# An antibody interface with an acyl carrier protein

The target was an acyl carrier protein from Nocardiaceae: MATQFTLEDLRRILREGSGDSAGLDGDFAEIEFETLGYESLALLETTSRIKREFGVTLDDDAVVAATTPQQLVDLVNTALLADAQAP

The starting antibody Fv, each chain numbered sequentially: VH: EVQLVQSGAEVKKPGASVKVSCKASGYTFTTFLMYWVRQAPGQGLEWIGEIFPNNLETNFNEKFKSRATLTVDTSTSTAYLELSSLRSEDTAVYYCARGGYGEYWGQGTLVTVSS VL: DIQMTQSPSSLSASVGDRVTITCKASQNIDSMLAWFQQKPGKAPKGLIYSASSLQSGVPSRFSGSGSGTDFTLTISSLQPEDFATYYCQQSYDDTWTFGQGTKVEIK

Predicted starting complex, target first:
């Protein structure tokens, strides 16, 4: 079974790469990144780490369009789905 | 299932070049980066470099940067490592790998460089 | 380049032993460290990614810990199939590096 990318993975990566936010301690899935205090450069760093840790490529335009943690998690898992659904 | 199948063993003289192929199947080739590692006899693992098949960007270990070329052919889902100006210390098993999540490795290709 | 130093270079152990292998980075790499297992004549196999996350299908007797510069791979109860060489690898920068390896042998 393929490993999936989780909100806990994203919480860790955000803290390590871009610093802590009080909003990360609770249910943060639907809180916009801007509201959590993460700017575009922080999100580029976060996606760069995801690409390196999970070995996946992400569409840059889709990354920019992902404004909440859940949307980014969904984007990463969609990319990983190619492995889980391979014939 | 994901498979990485490499080309067969090679014997080369110093100064020659070698090109190792790595044919991928069982996943969307352009979604995952491919990297190359080698292992000299009795030695540890040494990262050579990586290629992102979707946009062809590469990163290399500085040791190999002037001699290594990484390419892909997306129509055949195949990655290639070419190493030029071979020396006896380049004798090793060369592996391709799809890295990170759900990591998969090729079976290895022995390249022997002898005078 | 970020240097990855493993300790010990080799160890002898018996089935059932608890085995601990350490990996030290020359600079902070956060949690961007993976562990690999390699048996003779075989390609490496990923065990741990992101310092502590098990790869799919890896037995729970394997665990990883650490962040920053000091990392540990632990095998809680060594099994016959665990005699192998183990490598750590950082993915923090664009130039990945492996540790030199730790060979786990039968006592």
């Amino acid at each position: 079974m393929a490993t999936q990318f989780t909100l806990e993975d994203l919480r860790r990566i955000l803290r390590e790469g871009s610093g802590d936010s009080a909003g990360l301690d609770g249910d943060f899935a639907e809180i916009e990144f801007e509201t959590l205090g993460y700017e575009s450069l922080a999100l580029l760093e976060t996606t760069s780490r995801i690409k390196r840790e999970f070995g996946v490529t992400l569409d840059d335009d889709a990354v920019v369009a992902a404004t909440t943690p859940q949307q980014l998690v969904d984007l990463v898992n969609t990319a990983l789905l190619a492995d889980a659904q391979a014939p | 299932e994901v498979q990485l199948v490499q080309s067969g063993a090679e014997v080369k003289k110093p100064g020659a070049s070698v090109k190792v192929s790595c044919k991928a199947s069982g996943y969307t080739f352009t979604t995952f980066l491919m990297y190359w590692v080698r292992q000299a006899p009795g030695q540890g693992l040494e990262w050579i470099g990586e290629i992102f098949p979707n946009n062809l960007e590469t990163n290399f270990n500085e040791k190999f940067k002037s001699r290594a070329t990484l390419t892909v052919d997306t129509s055949t889902s195949t990655a290639y490592l070419e190493l030029s100006s071979l020396r006896s210390e380049d004798t090793a098993v060369y592996y391709c790998a799809r890295g990170g999540y759900g990591e998969y490795w090729g079976q290895g290709t022995l390249v022997t460089v002898s005078s | 380049d970020i240097q990855m130093t493993q300790s010990p270079s080799s160890l002898s152990a018996s089935v059932g032993d608890r085995v601990t292998i350490t990996c030290k980075a020359s600079q902070n790499i956060d949690s961007m460290l993976a562990w690999f297992q390699q048996k003779p004549g075989k390609a490496p196999k990923g065990l741990i990614y992101s310092a502590s996350s098990l790869q799919s299908g890896v037995p729970s007797r394997f665990s990883g810990s650490g962040s920053g510069t000091d990392f540990t791979l632990t095998i809680s109860s060594l099994q016959p199939e665990d005699f192998a060489t183990y490598y750590c690898q950082q993915s923090y920068d664009d130039t990945w590096t492996f540790g030199q390896g730790t060979k786990v042998e039968i006592k």

All structures and binding outcomes here were computed, not measured.

## Around target F54 and R52

The first mutant combined H:Y101S and L:S56F (H: and L: mark the antibody's heavy and light chains; unprefixed residues are the target's). Its predicted interaction kept the strength of the starting design, the current lead. In CDR-H3, H:Y101 had packed against T3 and F54, with a backbone hydrogen bond to F54; serine only hydrogen-bonded to T3. L:F56 made fuller contact with M1, possibly compensating.

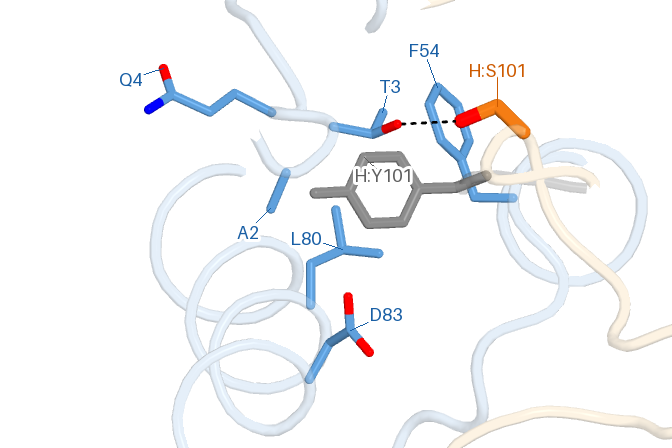
H:Y101S near T3 and F54, with the old side chain gray, the new one orange and target residues blue. Here and below, any dashes link polar atoms that lie close in one sampled model; the description keeps to bonds found in a majority of the models.

L:D94N was predicted to underperform the current lead. The CDR-L3 aspartate had only grazed R52, and the mutant gave no reliable pose. Its negative charge may have mattered near that arginine.

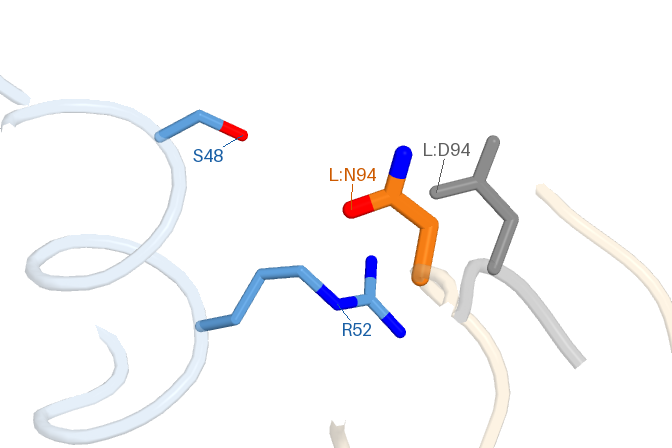
L:D94N laid onto the earlier pose, near S48 and R52.

The verdict on L:Y49R was unchanged predicted binding. This framework position still packed against F54, presumably through arginine's aliphatic stem. New contacts from H:F52 to T57 and the L:Y92 backbone to R52 brought no net benefit.

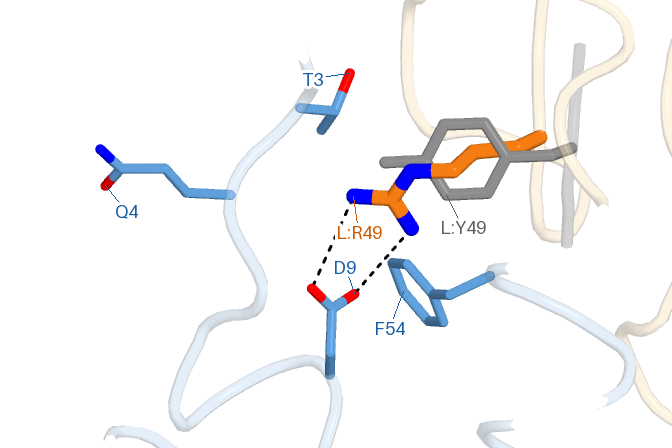
L:Y49R near T3, Q4, D9 and F54.

With H:N59L and H:G99I, the modelled interaction held its strength. Despite their greasier side chains, H:L59 in CDR-H2 still only brushed R52, and H:I99 in CDR-H3 only brushed F54 and G55.

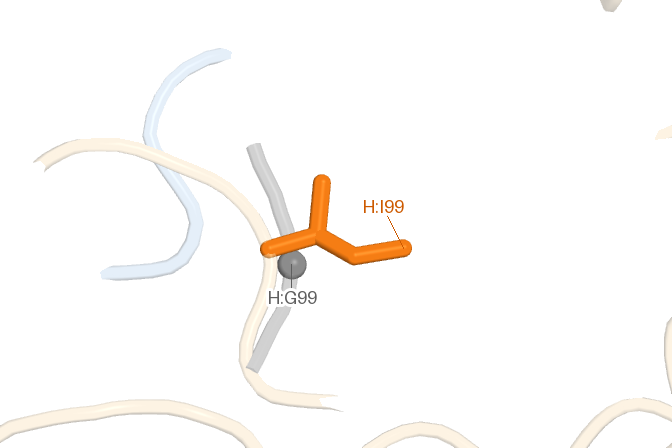
H:G99I, with no target residue close enough to be drawn.

## Toward the target's last helix

H:Y104H matched the current lead in the predictions. Neither ring made steady target contact from this end of CDR-H3.

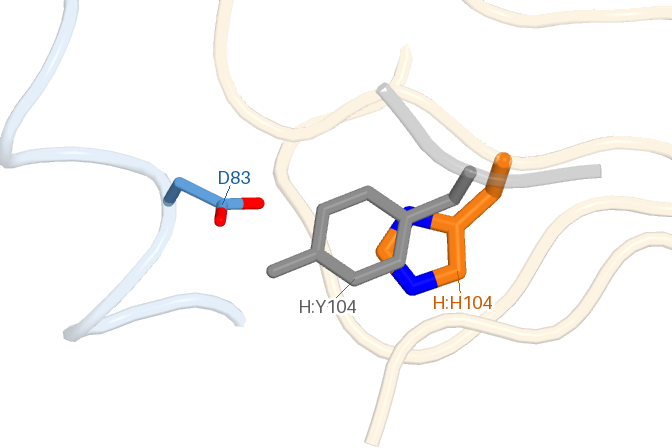
H:Y104H near D83.

For H:F32Y, the computed verdict was reduced binding. In CDR-H1, phenylalanine had packed against V56, L80 and D83, whereas tyrosine yielded no dependable pose. The added hydroxyl may have been hard to fit into this partly nonpolar site.

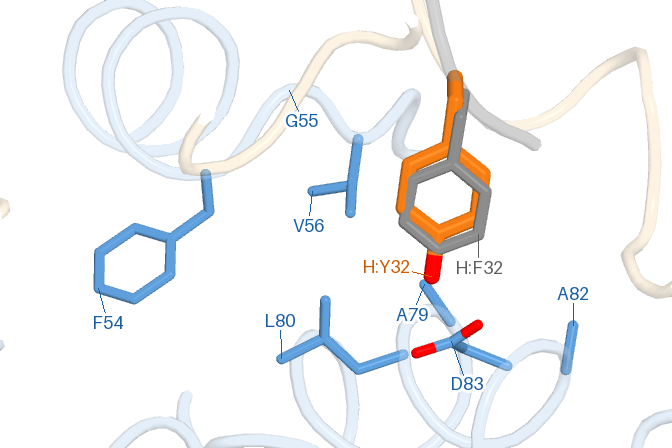
H:F32Y laid onto the earlier pose, near V56, L80 and D83.

## The light-chain edge

The mutant carrying L:Y49H and L:S91G retained the lead's predicted strength. Histidine preserved the packing on F54. In CDR-L3, glycine lost the backbone hydrogen bond that L:S91 had made to R52, at no apparent overall cost.

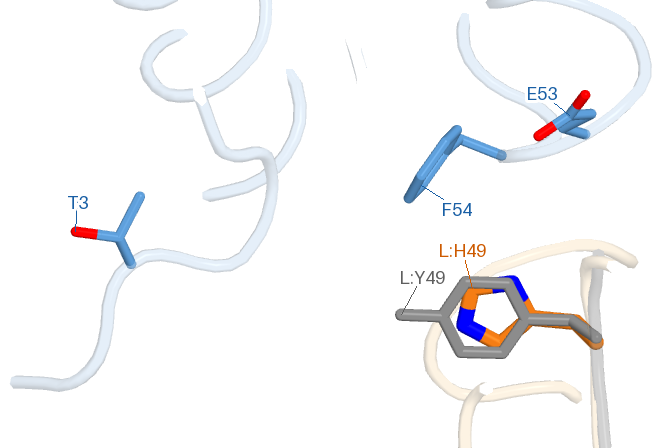
L:Y49H near T3, E53 and F54.

Together, H:Y104F and L:S31Q fell below the lead in modelled binding. No trustworthy pose emerged. In CDR-L1, L:S31 had hydrogen-bonded to E16, while H:Y104 had no steady contact and had tolerated histidine. The longer glutamine was thus the likelier cause, though it was never tested alone.

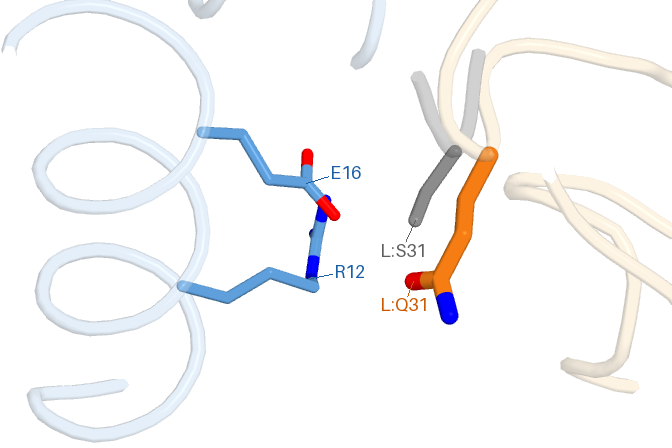
L:S31Q near R12 and E16.

## The G55–T57 loop and the E16/R49 patch

The verdict on H:F52W with H:G99R was improved predicted binding, and this mutant became the current lead. In CDR-H2, H:F52 had just reached T57; the broader tryptophan covered G55, V56 and T57. H:R99 packed against F54 and G55, which glycine had only skimmed. The backbone hydrogen bond to F54 shifted from H:Y101 to H:G100, and that from H:T30 to T57 disappeared. Fuller coverage of the loop plausibly helped, but this pairing could not apportion the credit.

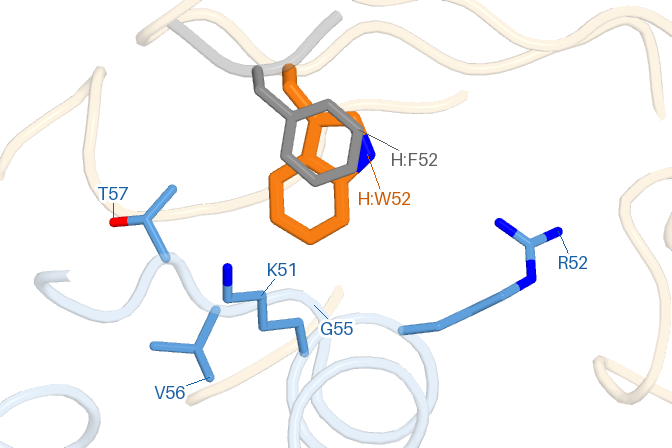
H:F52W near G55, V56 and T57.

L:D30L strengthened the predicted interaction and was carried forward. The CDR-L1 aspartate had formed a salt bridge with R49 but sat close to the like-charged E16. Leucine packed against both, while L:S31 gained hydrogen bonds to R12 and R49, and H:G100 lost its bond to F54. Relieving the repulsion, along with that rearrangement, seemingly outweighed the lost salt bridge.

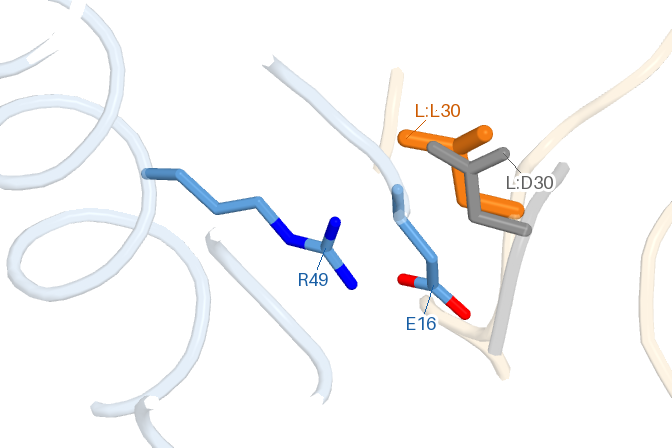
L:D30L near E16 and R49.

H:T31I with H:G100W was computed to underperform the current lead. In CDR-H1, isoleucine kept the backbone-to-backbone hydrogen bond with T57 but lost threonine's additional bond to that residue. Tryptophan packed against F54, which glycine had scarcely met. Either the lost bond or strain from replacing a flexible glycine could have been responsible.

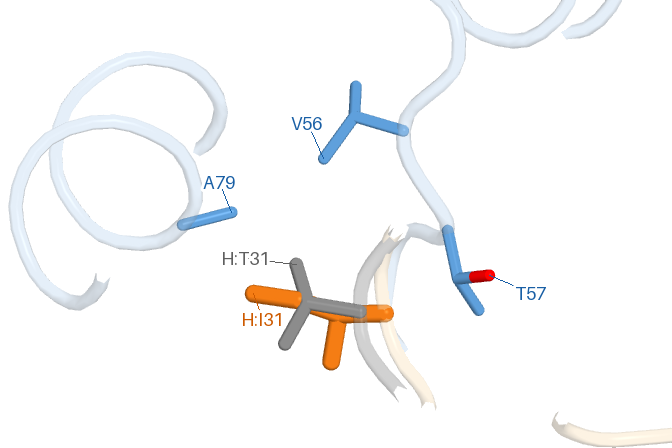
H:T31I near V56, T57 and A79.

For H:W52I, the verdict was sharply reduced predicted binding. Tryptophan had lain across K51, G55, V56 and T57 in the current lead; isoleucine gave no reliable pose. A small, branched side chain probably could not replace that broad, flat surface.

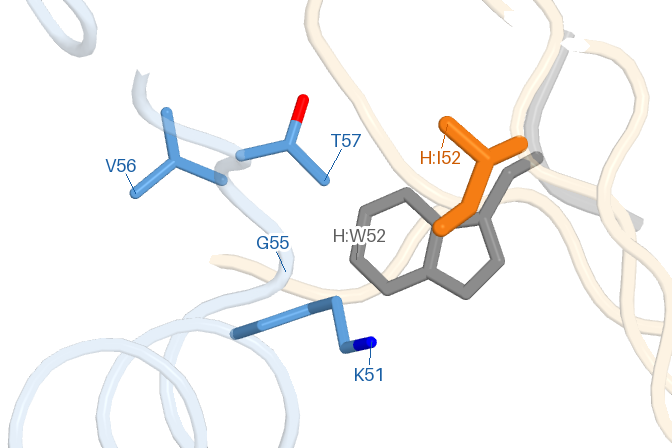
H:W52I near K51, G55, V56 and T57.

## The target's N-terminus and R52

With H:L56G and H:Y101I, the modelled interaction gained strength, making this the current lead. H:56, in CDR-H2, had no steady target contact before or after. H:Y101 had been packing against T3, Q4 and L80 and hydrogen-bonding to the Q4 backbone. Isoleucine gave up the bond but added F54 to the packing. A better nonpolar fit was plausible, although an indirect effect of the glycine could not be excluded.

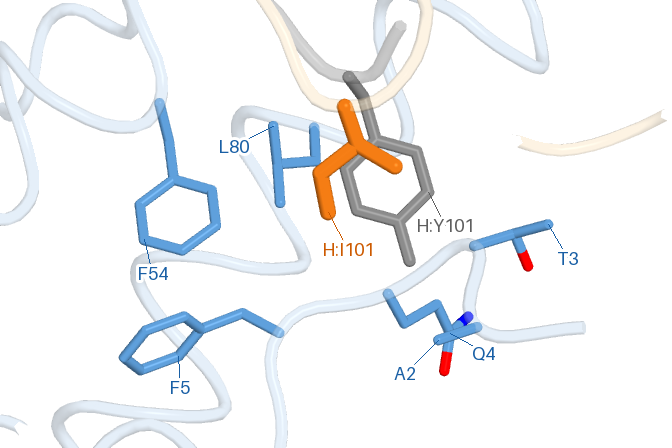
H:Y101I near T3, Q4, F54 and L80.

L:W96I outperformed the lead in the predictions and replaced it. The CDR-L3 tryptophan had packed against R52, which isoleucine hardly reached. L:M32 now packed on R52 instead, and a backbone hydrogen bond to it passed from L:D94 to L:T95. H:R99 traded a bond to the E53 backbone for packing on F54, and H:W52 lost contact with K51. Removing bulk may have let the loops settle around R52, but these exchanges did not clearly explain the gain.

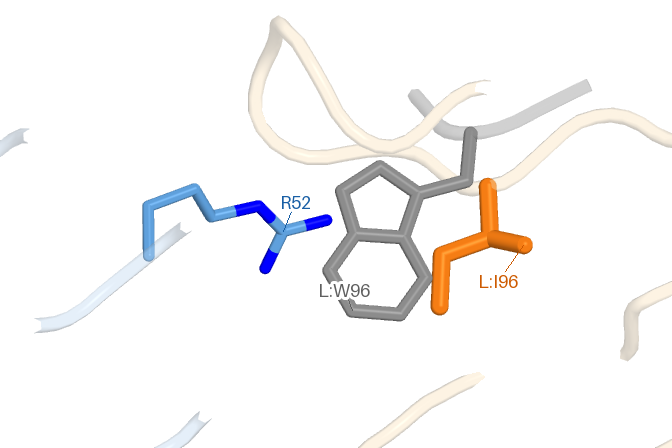
L:W96I near R52.

## The rim of the F54–T57 stretch

The computed verdict on H:N54H was unchanged binding. Both polar side chains packed against T57 from CDR-H2, so the ring added no new contact.

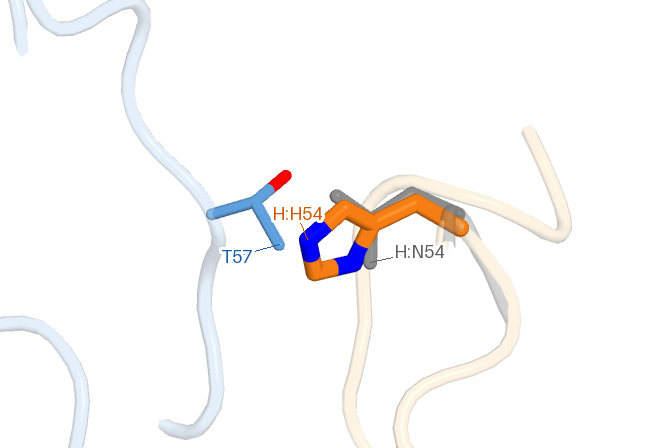
H:N54H near T57.

H:R99A left the predicted interaction about as strong as the lead's. Alanine only brushed F54 and G55, so arginine's packing appeared dispensable. This pointed to H:F52W as the likelier source of the earlier paired gain.

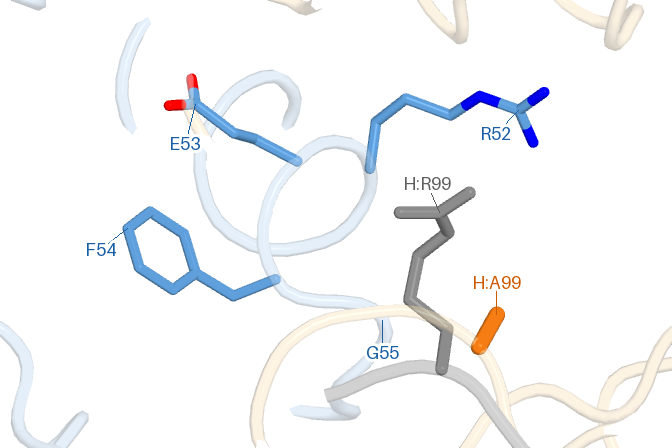
H:R99A near E53, F54 and G55.

H:G26D with L:Y49F matched the current lead in modelled binding. Like glycine, the CDR-H1 aspartate only grazed D83 and A86. Phenylalanine maintained the packing on F54, suggesting that tyrosine's hydroxyl was unnecessary.

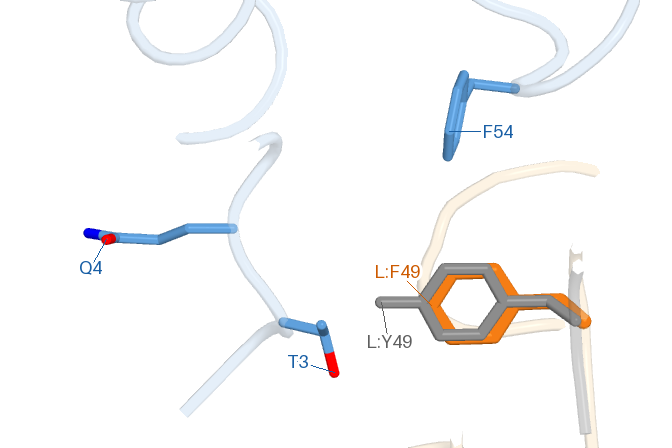
L:Y49F near T3, Q4 and F54.

## The whole interface

The best design carried H:F52W, H:L56G, H:G99R, H:Y101I, L:D30L and L:W96I. It was predicted to bind far better than the start, with moderate confidence in the modelled interface.

Its sequence: VH: EVQLVQSGAEVKKPGASVKVSCKASGYTFTTFLMYWVRQAPGQGLEWIGEIWPNNGETNFNEKFKSRATLTVDTSTSTAYLELSSLRSEDTAVYYCARRGIGEYWGQGTLVTVSS VL: DIQMTQSPSSLSASVGDRVTITCKASQNILSMLAWFQQKPGKAPKGLIYSASSLQSGVPSRFSGSGSGTDFTLTISSLQPEDFATYYCQQSYDDTITFGQGTKVEIK

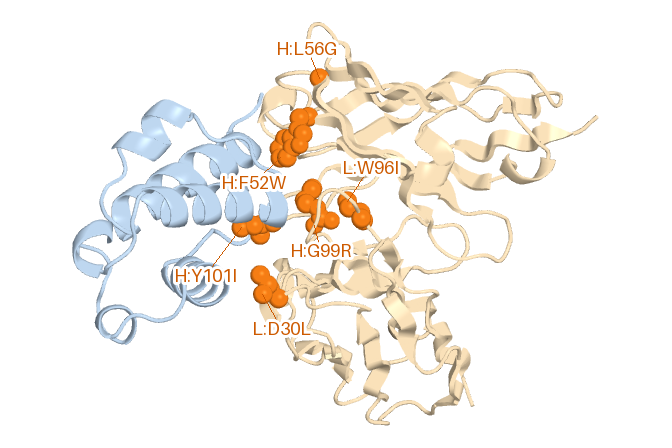
The final complex, with the target pale blue, the binder pale orange and the changed side chains as orange spheres.

The predictions favored a broad aromatic side chain at H:52 over G55–T57, a loop also held by hydrogen bonds from H:T31 and the H:L33 backbone. They favored phenylalanine at H:32 against L80 and D83, and probably a compact hydrophobe at H:101 among T3, Q4, F54 and L80. On the light chain, they preferred leucine to aspartate at L:30 between E16 and R49, and isoleucine to tryptophan at L:96, while keeping the small, hydrogen-bonding L:S31.

CDR-L3 backbone bonds to R52 and the salt bridges from H:E50 to R52 and H:R98 to D83 remained in the final model, though the salt bridges were never tested. L:49 and H:99 tolerated varied side chains. The predictions argued against isoleucine at H:52, tyrosine at H:32 and asparagine at L:94, and less certainly, because they were tried only in pairs, against L:S31Q, H:T31I and H:G100W.